Antibody recognition of a fulvocin C-related protein

The target is a bacteriocin fulvocin C-related protein from Xanthomarina gelatinilytica, or possibly one domain of it. The site considered here combines a helical stretch, where lysines lie among hydrophobic residues, with a region of loops and short strand rich in acidic side chains.

Target sequence: MKKILILILVTAFHFSCENSDIEIDNYEQEQIENVLALEGQNQRDAYVLLDNKLKYKLWFDKLNYTKSNLSVEQANAVDKLLTIIEPNFFEFENSKNSKYINRIEDWMLLAKKTFNKKEFILTFVTINNQRVDYDGGCACNRSEDYCWFSDCESSSCNSSYTGCGLLWNSTCNGECV

Starting antibody Fv: VH: EVQLQQSGAELVRPGASVKLSCTGSGFFEWQTLVHWVKQRPEQGLEWIGRINSEKNKTKYDPKFQGKATMTADTSSNTAYLQLSSLTSEDTAVYYCARRFSSFRLYWGQGTTLTVSS VL: DIVMTQSQKFMSTSVGDRVSVTCKASQNIGNFLAWYQQKPGQSPKALIYSATIRASGVPDRFTGSGSGTDFTLTISNVQSEDLAEYFCQQDYKHYLTFGAGTKLELK

Backbone model:
Amino acid sequence: MKKILILILVTAFHFSCENSDIEIDNYEQEQIENVLALEGQNQRDAYVLLDNKLKYKLWFDKLNYTKSNLSVEQANAVDKLLTIIEPNFFEFENSKNSKYINRIEDWMLLAKKTFNKKEFILTFVTINNQRVDYDGGCACNRSEDYCWFSDCESSSCNSSYTGCGLLWNSTCNGECV
Amino acid sequence: EVQLQQSGAELVRPGASVKLSCTGSGFFEWQTLVHWVKQRPEQGLEWIGRINSEKNKTKYDPKFQGKATMTADTSSNTAYLQLSSLTSEDTAVYYCARRFSSFRLYWGQGTTLTVSS
Amino acid sequence: DIVMTQSQKFMSTSVGDRVSVTCKASQNIGNFLAWYQQKPGQSPKALIYSATIRASGVPDRFTGSGSGTDFTLTISNVQSEDLAEYFCQQDYKHYLTFGAGTKLELK
């Protein structure tokens, strides 16, 4: 019994690493660090240019680092999200991400039981735990309204391709008003 | 599963007022838009309005201005719909609906209001 | 302001058939459209959201299509439990309007 359980656990850990850390080279790491050093719209524009592997790596590292400041229930919610996402998660924006969207919706119900809105935004909707402010462009997604103080409304603002919503995987198409 | 708990059925006289409730049990308080919807027999669904529960911002369909008043208590995650000067046309099932996720609405079980003399 | 029109109030069908329910918006609403099923005495059940995304637990025979102003719910291989009312709902700019509904009946 215990020997079989140990083999299963070792095998499970070994075969479950598709949602674990991925290797990147020094050039790829530099690309991520350059994004993290920017602010505001420039940071979003640079993030959008990362390939899916690097978007995944950026969020994987941010979420794992952040867990040390979370409650046990909050850390468990982060771990659950990490079992869902992978580099291909970033191939389609959230509203069109049919492979993942139902698992994400189910996860969202768990997360909203364990994070208040501000905690959720800082953890899953910023890449560096800073509230995003900017002018002249869209700052939110209409379907994923994570405005800090107001509602996300459609606007004539200049849309970005992504950089809004959960894990910055939604188009920025509205303003917080 | 998301559970929206609405208050029980009401039987009231014309001219009275009633206050219906909708609670999202088991969740942290979140800024959400809570919608109220009326459904009469053989009639479609009619949007009454929405309330942003955190900011107490409301928007009503003009048809319900003066008839309906929406309020919310963020500490208990409860939204309220008050209907005043009741008439037989207010006899309906009233639903609350809200987002706990980004893309779909979750509906309460409905509250039946009967206005009868 | 945004009027949702379902021109067919009733549709007769047989088990195994393919049925299409249509919905037209009075202005471009992108993909901010949902389809609901409602049976007597029950609250609305979400079938499709974001115009094309099937809700969890909804059978594959339900398919949403369209964007902008013209939307379709298709039910392939209709089953007896699919006899219900179907309506569309928009939430562009966070207010809701609903189609009048289409009741699916067996011949």

Numbering runs sequentially along each chain. Antibody residues are marked heavy or light, and residues with no chain label belong to the target. All structures and outcomes are computed rather than measured, and reflect how a structure prediction rates each mutant's interface. Each mutant is made from the best design so far, called the baseline, and compared with it.

Light I53H replaces an isoleucine in CDR-L2 whose contacts cannot be assigned, because the starting antibody has no reliable placement on the target. The mutant comes out behind in the prediction and is dropped. It is no more reliably placed, so no contact explains the difference.

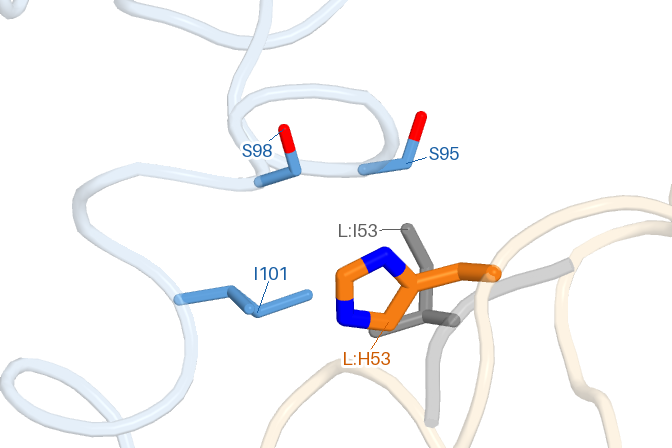
Light I53H near Ser95, Ser98 and Ile101, with the old side chain gray, the new one orange and target residues blue. Each close-up shows one of several predicted models, with close polar atoms joined by dashes; the text goes by what most predictions agree on, which may be fewer bonds.

Light N31D turns an amide in CDR-L1 into a carboxylate, again with no starting contacts to go on. It scores above the start and becomes the baseline. The antibody now settles into a defined position, with light Asp31 just reaching Ser95 and Lys96. Attraction to the lysine is a plausible reason, although the contact is faint.

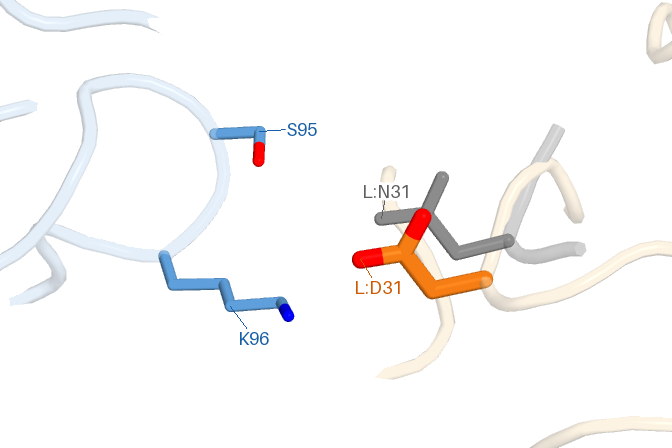
Light N31D beside Ser95 and Lys96.

Light Y92N removes a ring from CDR-L3, at a residue whose backbone hydrogen-bonds to Arg142. The computed result is about level, and the baseline stays. Light Asn92 also bonds to Arg142, which suggests that the ring is dispensable. Among other shifts, heavy Lys55 gains a salt bridge to Asp151 but approaches the like-charged Lys117.

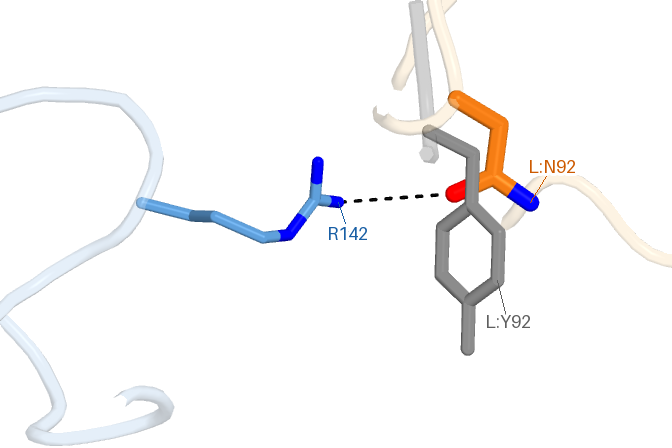
Light Y92N beside Arg142.

Heavy F103G strips away a CDR-H3 side chain that lies against Asn94, Ser95, Ile101, Ser143 and Glu144. The mutation is computed to be strongly unfavorable and is not kept. The complex loses its defined arrangement, probably because the ring bridges the helix and the neighboring loop and nothing in this mutant takes its place.

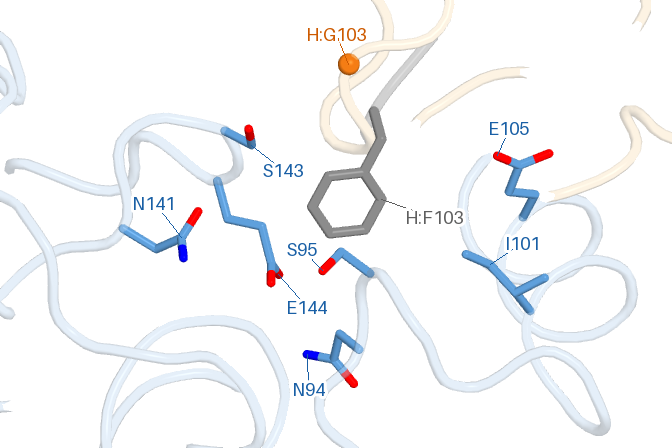
Heavy F103G among Asn94, Ser95, Ile101, Ser143 and Glu144.

Heavy S101W/F103G is combined with light Y92N. In the baseline, heavy Ser101 touches Met108, heavy Phe103 spans helix and loop, and light Tyr92 bonds to Arg142 through its backbone. This mutant comes out ahead in the prediction, and all three mutations carry forward. Heavy Trp101 contacts Asn94, Ile101, Ile104, Met108, Glu144 and Leu166, and hydrogen-bonds to Glu144. Heavy Gly103 has no lasting contact, heavy Phe100 and heavy Ser102 now engage Glu105, and light Asn92 keeps the backbone bond. The indole appears to take over part of the lost ring's surface, with glycine perhaps making room. It is never tried alone, so the gain belongs to the combination.

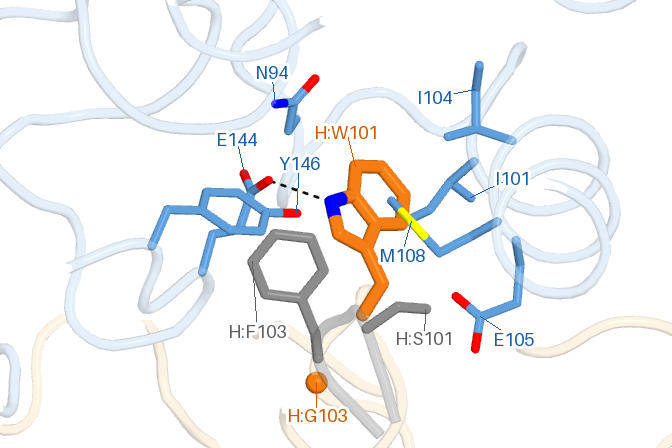
Heavy S101W/F103G with Asn94, Ile101, Ile104, Met108 and Glu144.

Light F32L trims a CDR-L1 ring that only grazes Arg142, Ser143 and Asn173. The mutant scores above the baseline and replaces it. Light Leu32 brushes Ser143, while light Lys93 gains a salt bridge to Asp145. The benefit may be indirect, since the leucine's own contact explains little.

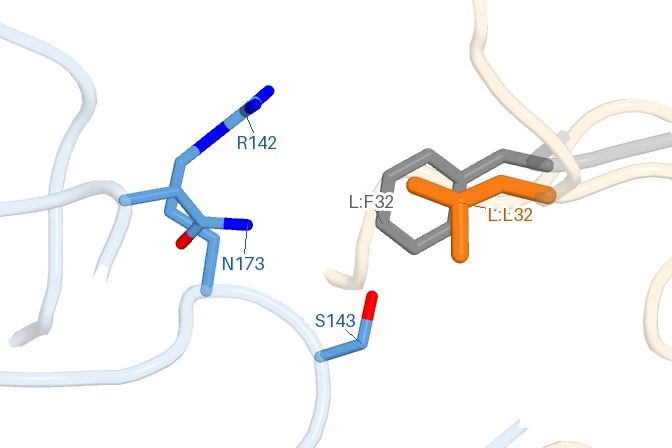
Light F32L near Arg142, Ser143 and Asn173.

Heavy Q31M is paired with light D31W. Heavy Gln31 hydrogen-bonds through its backbone to Lys112 and also bonds to the backbone of Asp145, while light Asp31 by now forms a salt bridge with Lys96. The pair is computed to be unfavorable and is discarded. Heavy Met31 holds no steady contact, and light Trp31 rests against Lys96 without balancing its charge. Lost polar interactions on either chain could account for the decline.

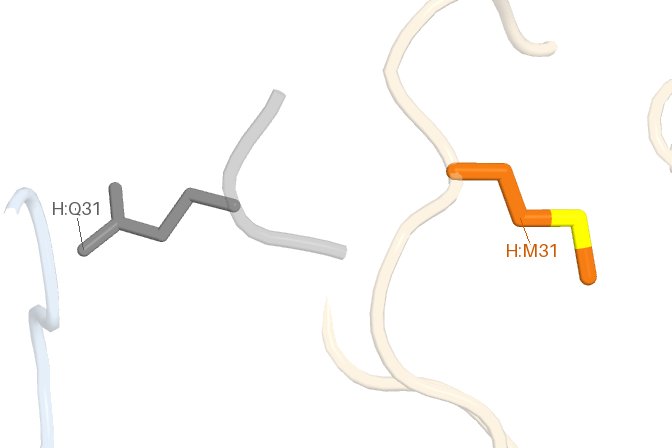
Heavy Q31M, with the old binder laid onto the new pose and no target residue near enough to draw.

Heavy W30M/K55P comes with light S56Y. Heavy Trp30 lies among Lys112, Asn116, Lys117, Phe120 and Tyr146, with hydrogen bonds to Lys112 and the Phe115 backbone. Heavy Lys55 pairs with Asp145 and Asp151 and bonds to the Ser150 backbone, whereas light Ser56 hardly reaches Asn102. The mutant falls far behind in the prediction and is set aside. It can no longer be placed with confidence. Losing the broad aromatic contact, losing the salt bridges or constraining CDR-H2 with proline could each contribute.

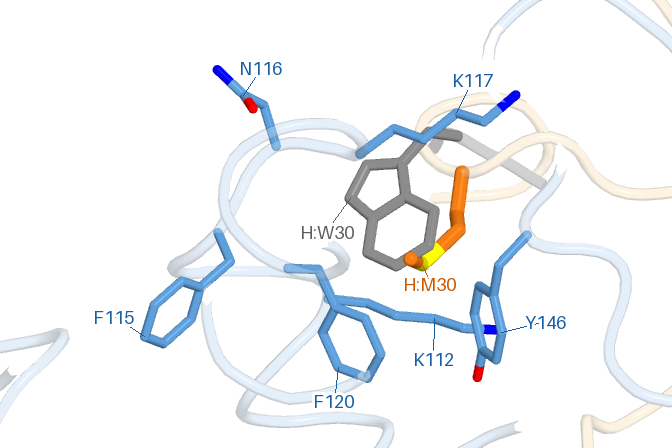
Heavy W30M with Lys112, Phe115, Asn116, Lys117, Phe120 and Tyr146.

Heavy Q31D puts an acid in place of the CDR-H1 glutamine that bonds to Lys112 and Asp145. It scores about even with the baseline and is not adopted. Heavy Asp31 retains only the backbone bond to Lys112, and heavy Glu54 loses its salt bridge to Lys117. The glutamine's bond to Asp145 therefore seems inessential.

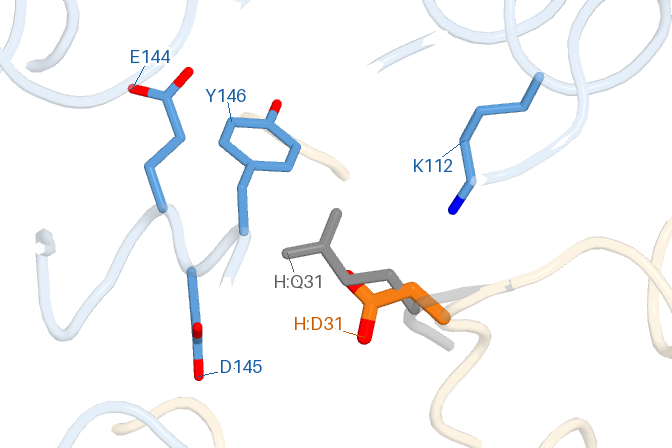
Heavy Q31D near Lys112, Glu144, Asp145 and Tyr146.

Heavy F28A/S102L alters a CDR-H1 phenylalanine with no lasting contact and a CDR-H3 serine that touches Ile101 and hydrogen-bonds to Glu105. The pair is computed to be favorable and enters the baseline. Heavy Ala28 sits against Lys112 and Lys113. Heavy Leu102 meets Asn94, Ser95, Ile101 and Glu144 and forms a main-chain hydrogen bond with Ser143, covering much the same patch that heavy Phe103 does earlier. Refilling that patch and letting CDR-H1 fit closer are both plausible gains, but they cannot be separated.

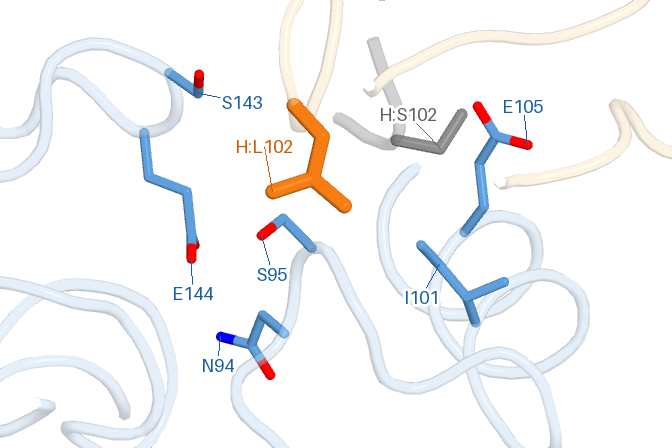
Heavy S102L among Asn94, Ser95, Ile101, Glu105, Ser143 and Glu144.

Heavy L102F exchanges that leucine, lodged between Ile101 and the Ser143 loop, for an aromatic ring. The mutant scores below the baseline, so leucine stays. Heavy Phe102 touches Asn94, Ser95, Ser143 and Glu144 but lacks the Ile101 contact and the main-chain bond, and heavy Lys55 parts from Asp145. The position appears to discriminate by shape, with a branched chain fitting better than a larger, flat ring.

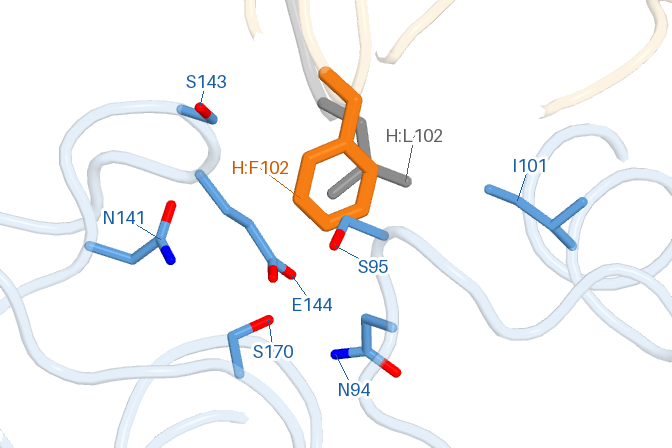
Heavy L102F among Asn94, Ser95, Ile101, Ser143 and Glu144.

Light Y49F/R54K makes conservative changes to a framework tyrosine resting on Ile101 and a CDR-L2 arginine skimming Asn102. The prediction is essentially unchanged, and neither is retained. Light Phe49 still meets Ile101, and the backbone of light Lys54 hydrogen-bonds to Asn102. Preserving the ring and the charge probably preserves most of what these residues supply.

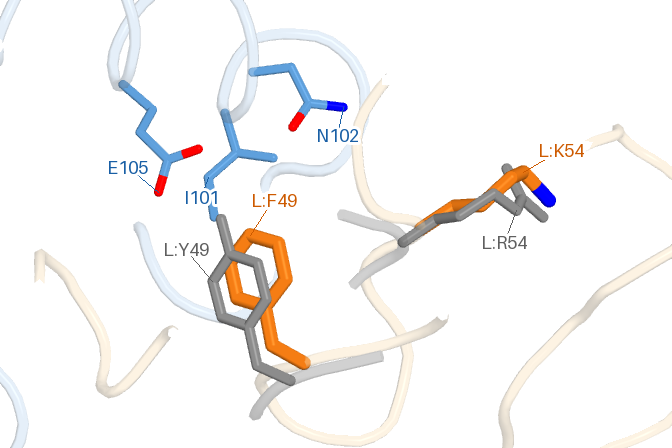
Light Y49F/R54K beside Ile101, Asn102 and Glu105.

Heavy Q31D/T32L is joined by light G30N. Heavy Gln31 now leans on Lys112, while heavy Thr32 and light Gly30 make no consistent contact. The mutant comes out ahead in the prediction and becomes the baseline. Heavy Asp31 adds a salt bridge to Lys112, the other new residues stay clear of the target, and heavy Lys55 no longer crowds Lys117. The salt bridge is a tempting explanation, but heavy Q31D alone is neutral on an earlier baseline, so any benefit may depend on its companions or the intervening mutations.

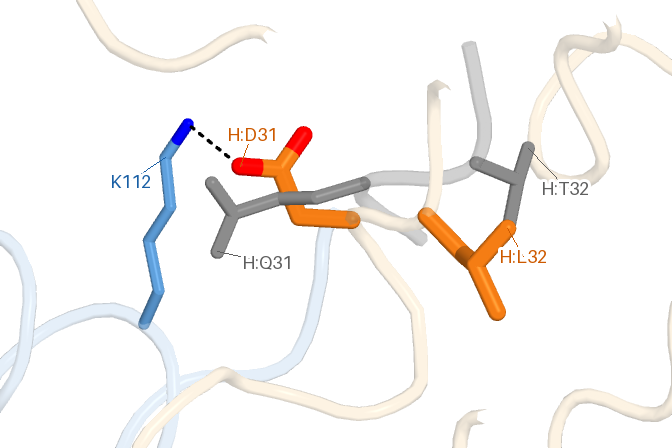
Heavy Q31D/T32L with Lys112.

Heavy F27N and light T52D replace a phenylalanine lying on Leu109 and a threonine at the fringe of Lys96. Together they score below the baseline and are dropped. Light Asp52 gains a salt bridge to Lys96, but heavy Asn27 leaves Leu109 and merely grazes Lys113. Nearby, heavy Ala28 and heavy Trp30 also give up interactions. A loosened CDR-H1 may cost more than the new charge pair returns.

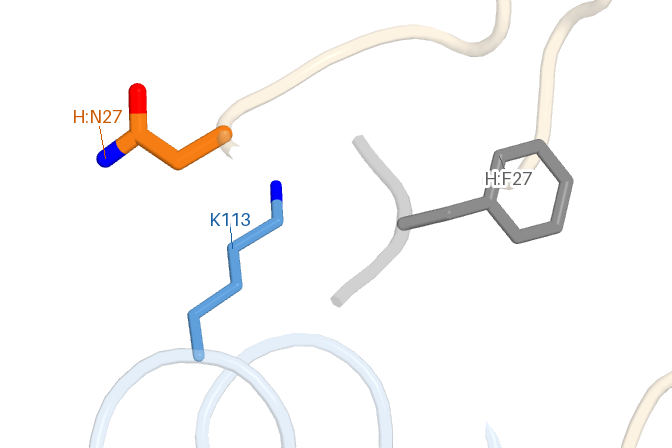
Heavy F27N near Lys113, with the old binder laid onto the new pose.

Light N92Y restores the original tyrosine where asparagine bonds to Arg142 through its backbone. The reversion is computed to be roughly neutral, and asparagine remains. Light Tyr92 keeps that bond and adds packing and a backbone bond to Ser154, while light Asp91 pairs with Arg142. These extra contacts bring no clear gain, consistent with the neutral exchange in the other direction.

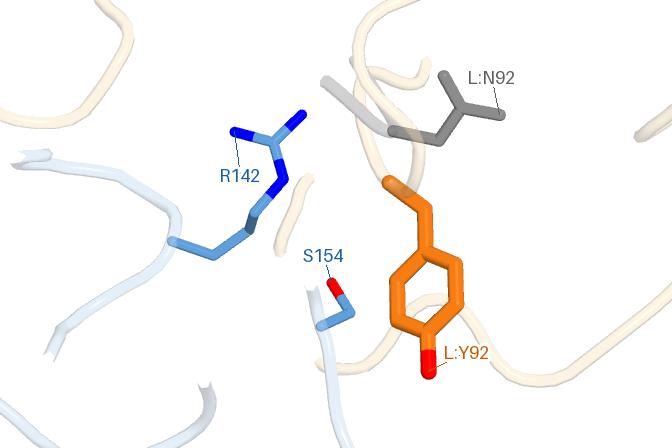
Light N92Y beside Arg142 and Ser154.

Heavy G26D and light L32W enlarge two peripheral residues, a glycine brushing Leu109 and Lys113 and a leucine brushing Arg142 and Ser143. The mutant scores level with the baseline and is not taken up. Heavy Asp26 stays marginal and light Trp32 settles against Arg142, but heavy Val2 loses Leu109 and heavy Trp101 loses Leu166. Gains and losses may cancel. Since tryptophan is tolerated in this pair, smaller size alone is a doubtful explanation for the earlier gain from light F32L.

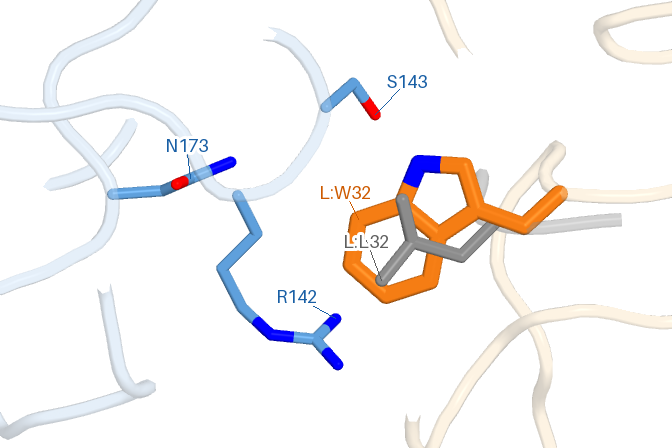
Light L32W near Arg142, Ser143 and Asn173.

The best design overall carries heavy F28A/Q31D/T32L/S101W/S102L/F103G and light G30N/N31D/F32L/Y92N. It comes out far ahead of the start in the prediction, and its interface is modelled with confidence.

Final antibody Fv: VH: EVQLQQSGAELVRPGASVKLSCTGSGFAEWDLLVHWVKQRPEQGLEWIGRINSEKNKTKYDPKFQGKATMTADTSSNTAYLQLSSLTSEDTAVYYCARRFWLGRLYWGQGTTLTVSS VL: DIVMTQSQKFMSTSVGDRVSVTCKASQNINDLLAWYQQKPGQSPKALIYSATIRASGVPDRFTGSGSGTDFTLTISNVQSEDLAEYFCQQDNKHYLTFGAGTKLELK

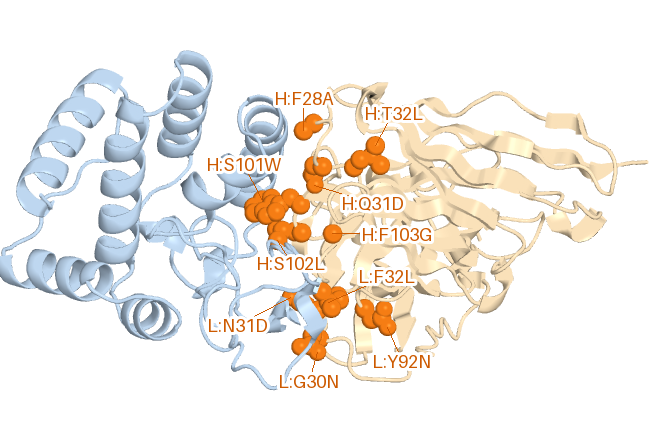
The whole final complex, with the target pale blue, the binder pale orange and side chains that differ from the start as orange spheres.

The predictions favor a binder whose CDR-H3 covers the hydrophobic face of the helix and reaches the adjacent loop. Heavy Phe100 lies on Met108 and Leu109, heavy Trp101 spans Ile101, Ile104 and Met108 while bonding to Glu144, and heavy Leu102 links Ile101 to Ser143. In CDR-H1, the favored arrangement has aromatic residues at heavy 27, on Leu109, and heavy 30, between Lys112 and Phe120, with a small residue at heavy 28. Most of this evidence comes from combined mutations.

Around that core, the modelled interface matches charges. Heavy Asp31, heavy Glu54 and light Asp31 face Lys112, Lys117 and Lys96 respectively. Heavy Lys55 and heavy Lys57 meet the acidic patch around Asp151, and heavy Arg104 pairs with Glu105. At the edge, light 32 does better with leucine than phenylalanine, while light 92 accepts asparagine or tyrosine.

The predictions argue against removing bulk from CDR-H3 without replacing it, and against phenylalanine at heavy 102. They also disfavor combinations that give up the aromatics at heavy 27 or heavy 30, or the charges at heavy 55 or light 31. An extra contact at the rim is not in itself enough to improve predicted binding.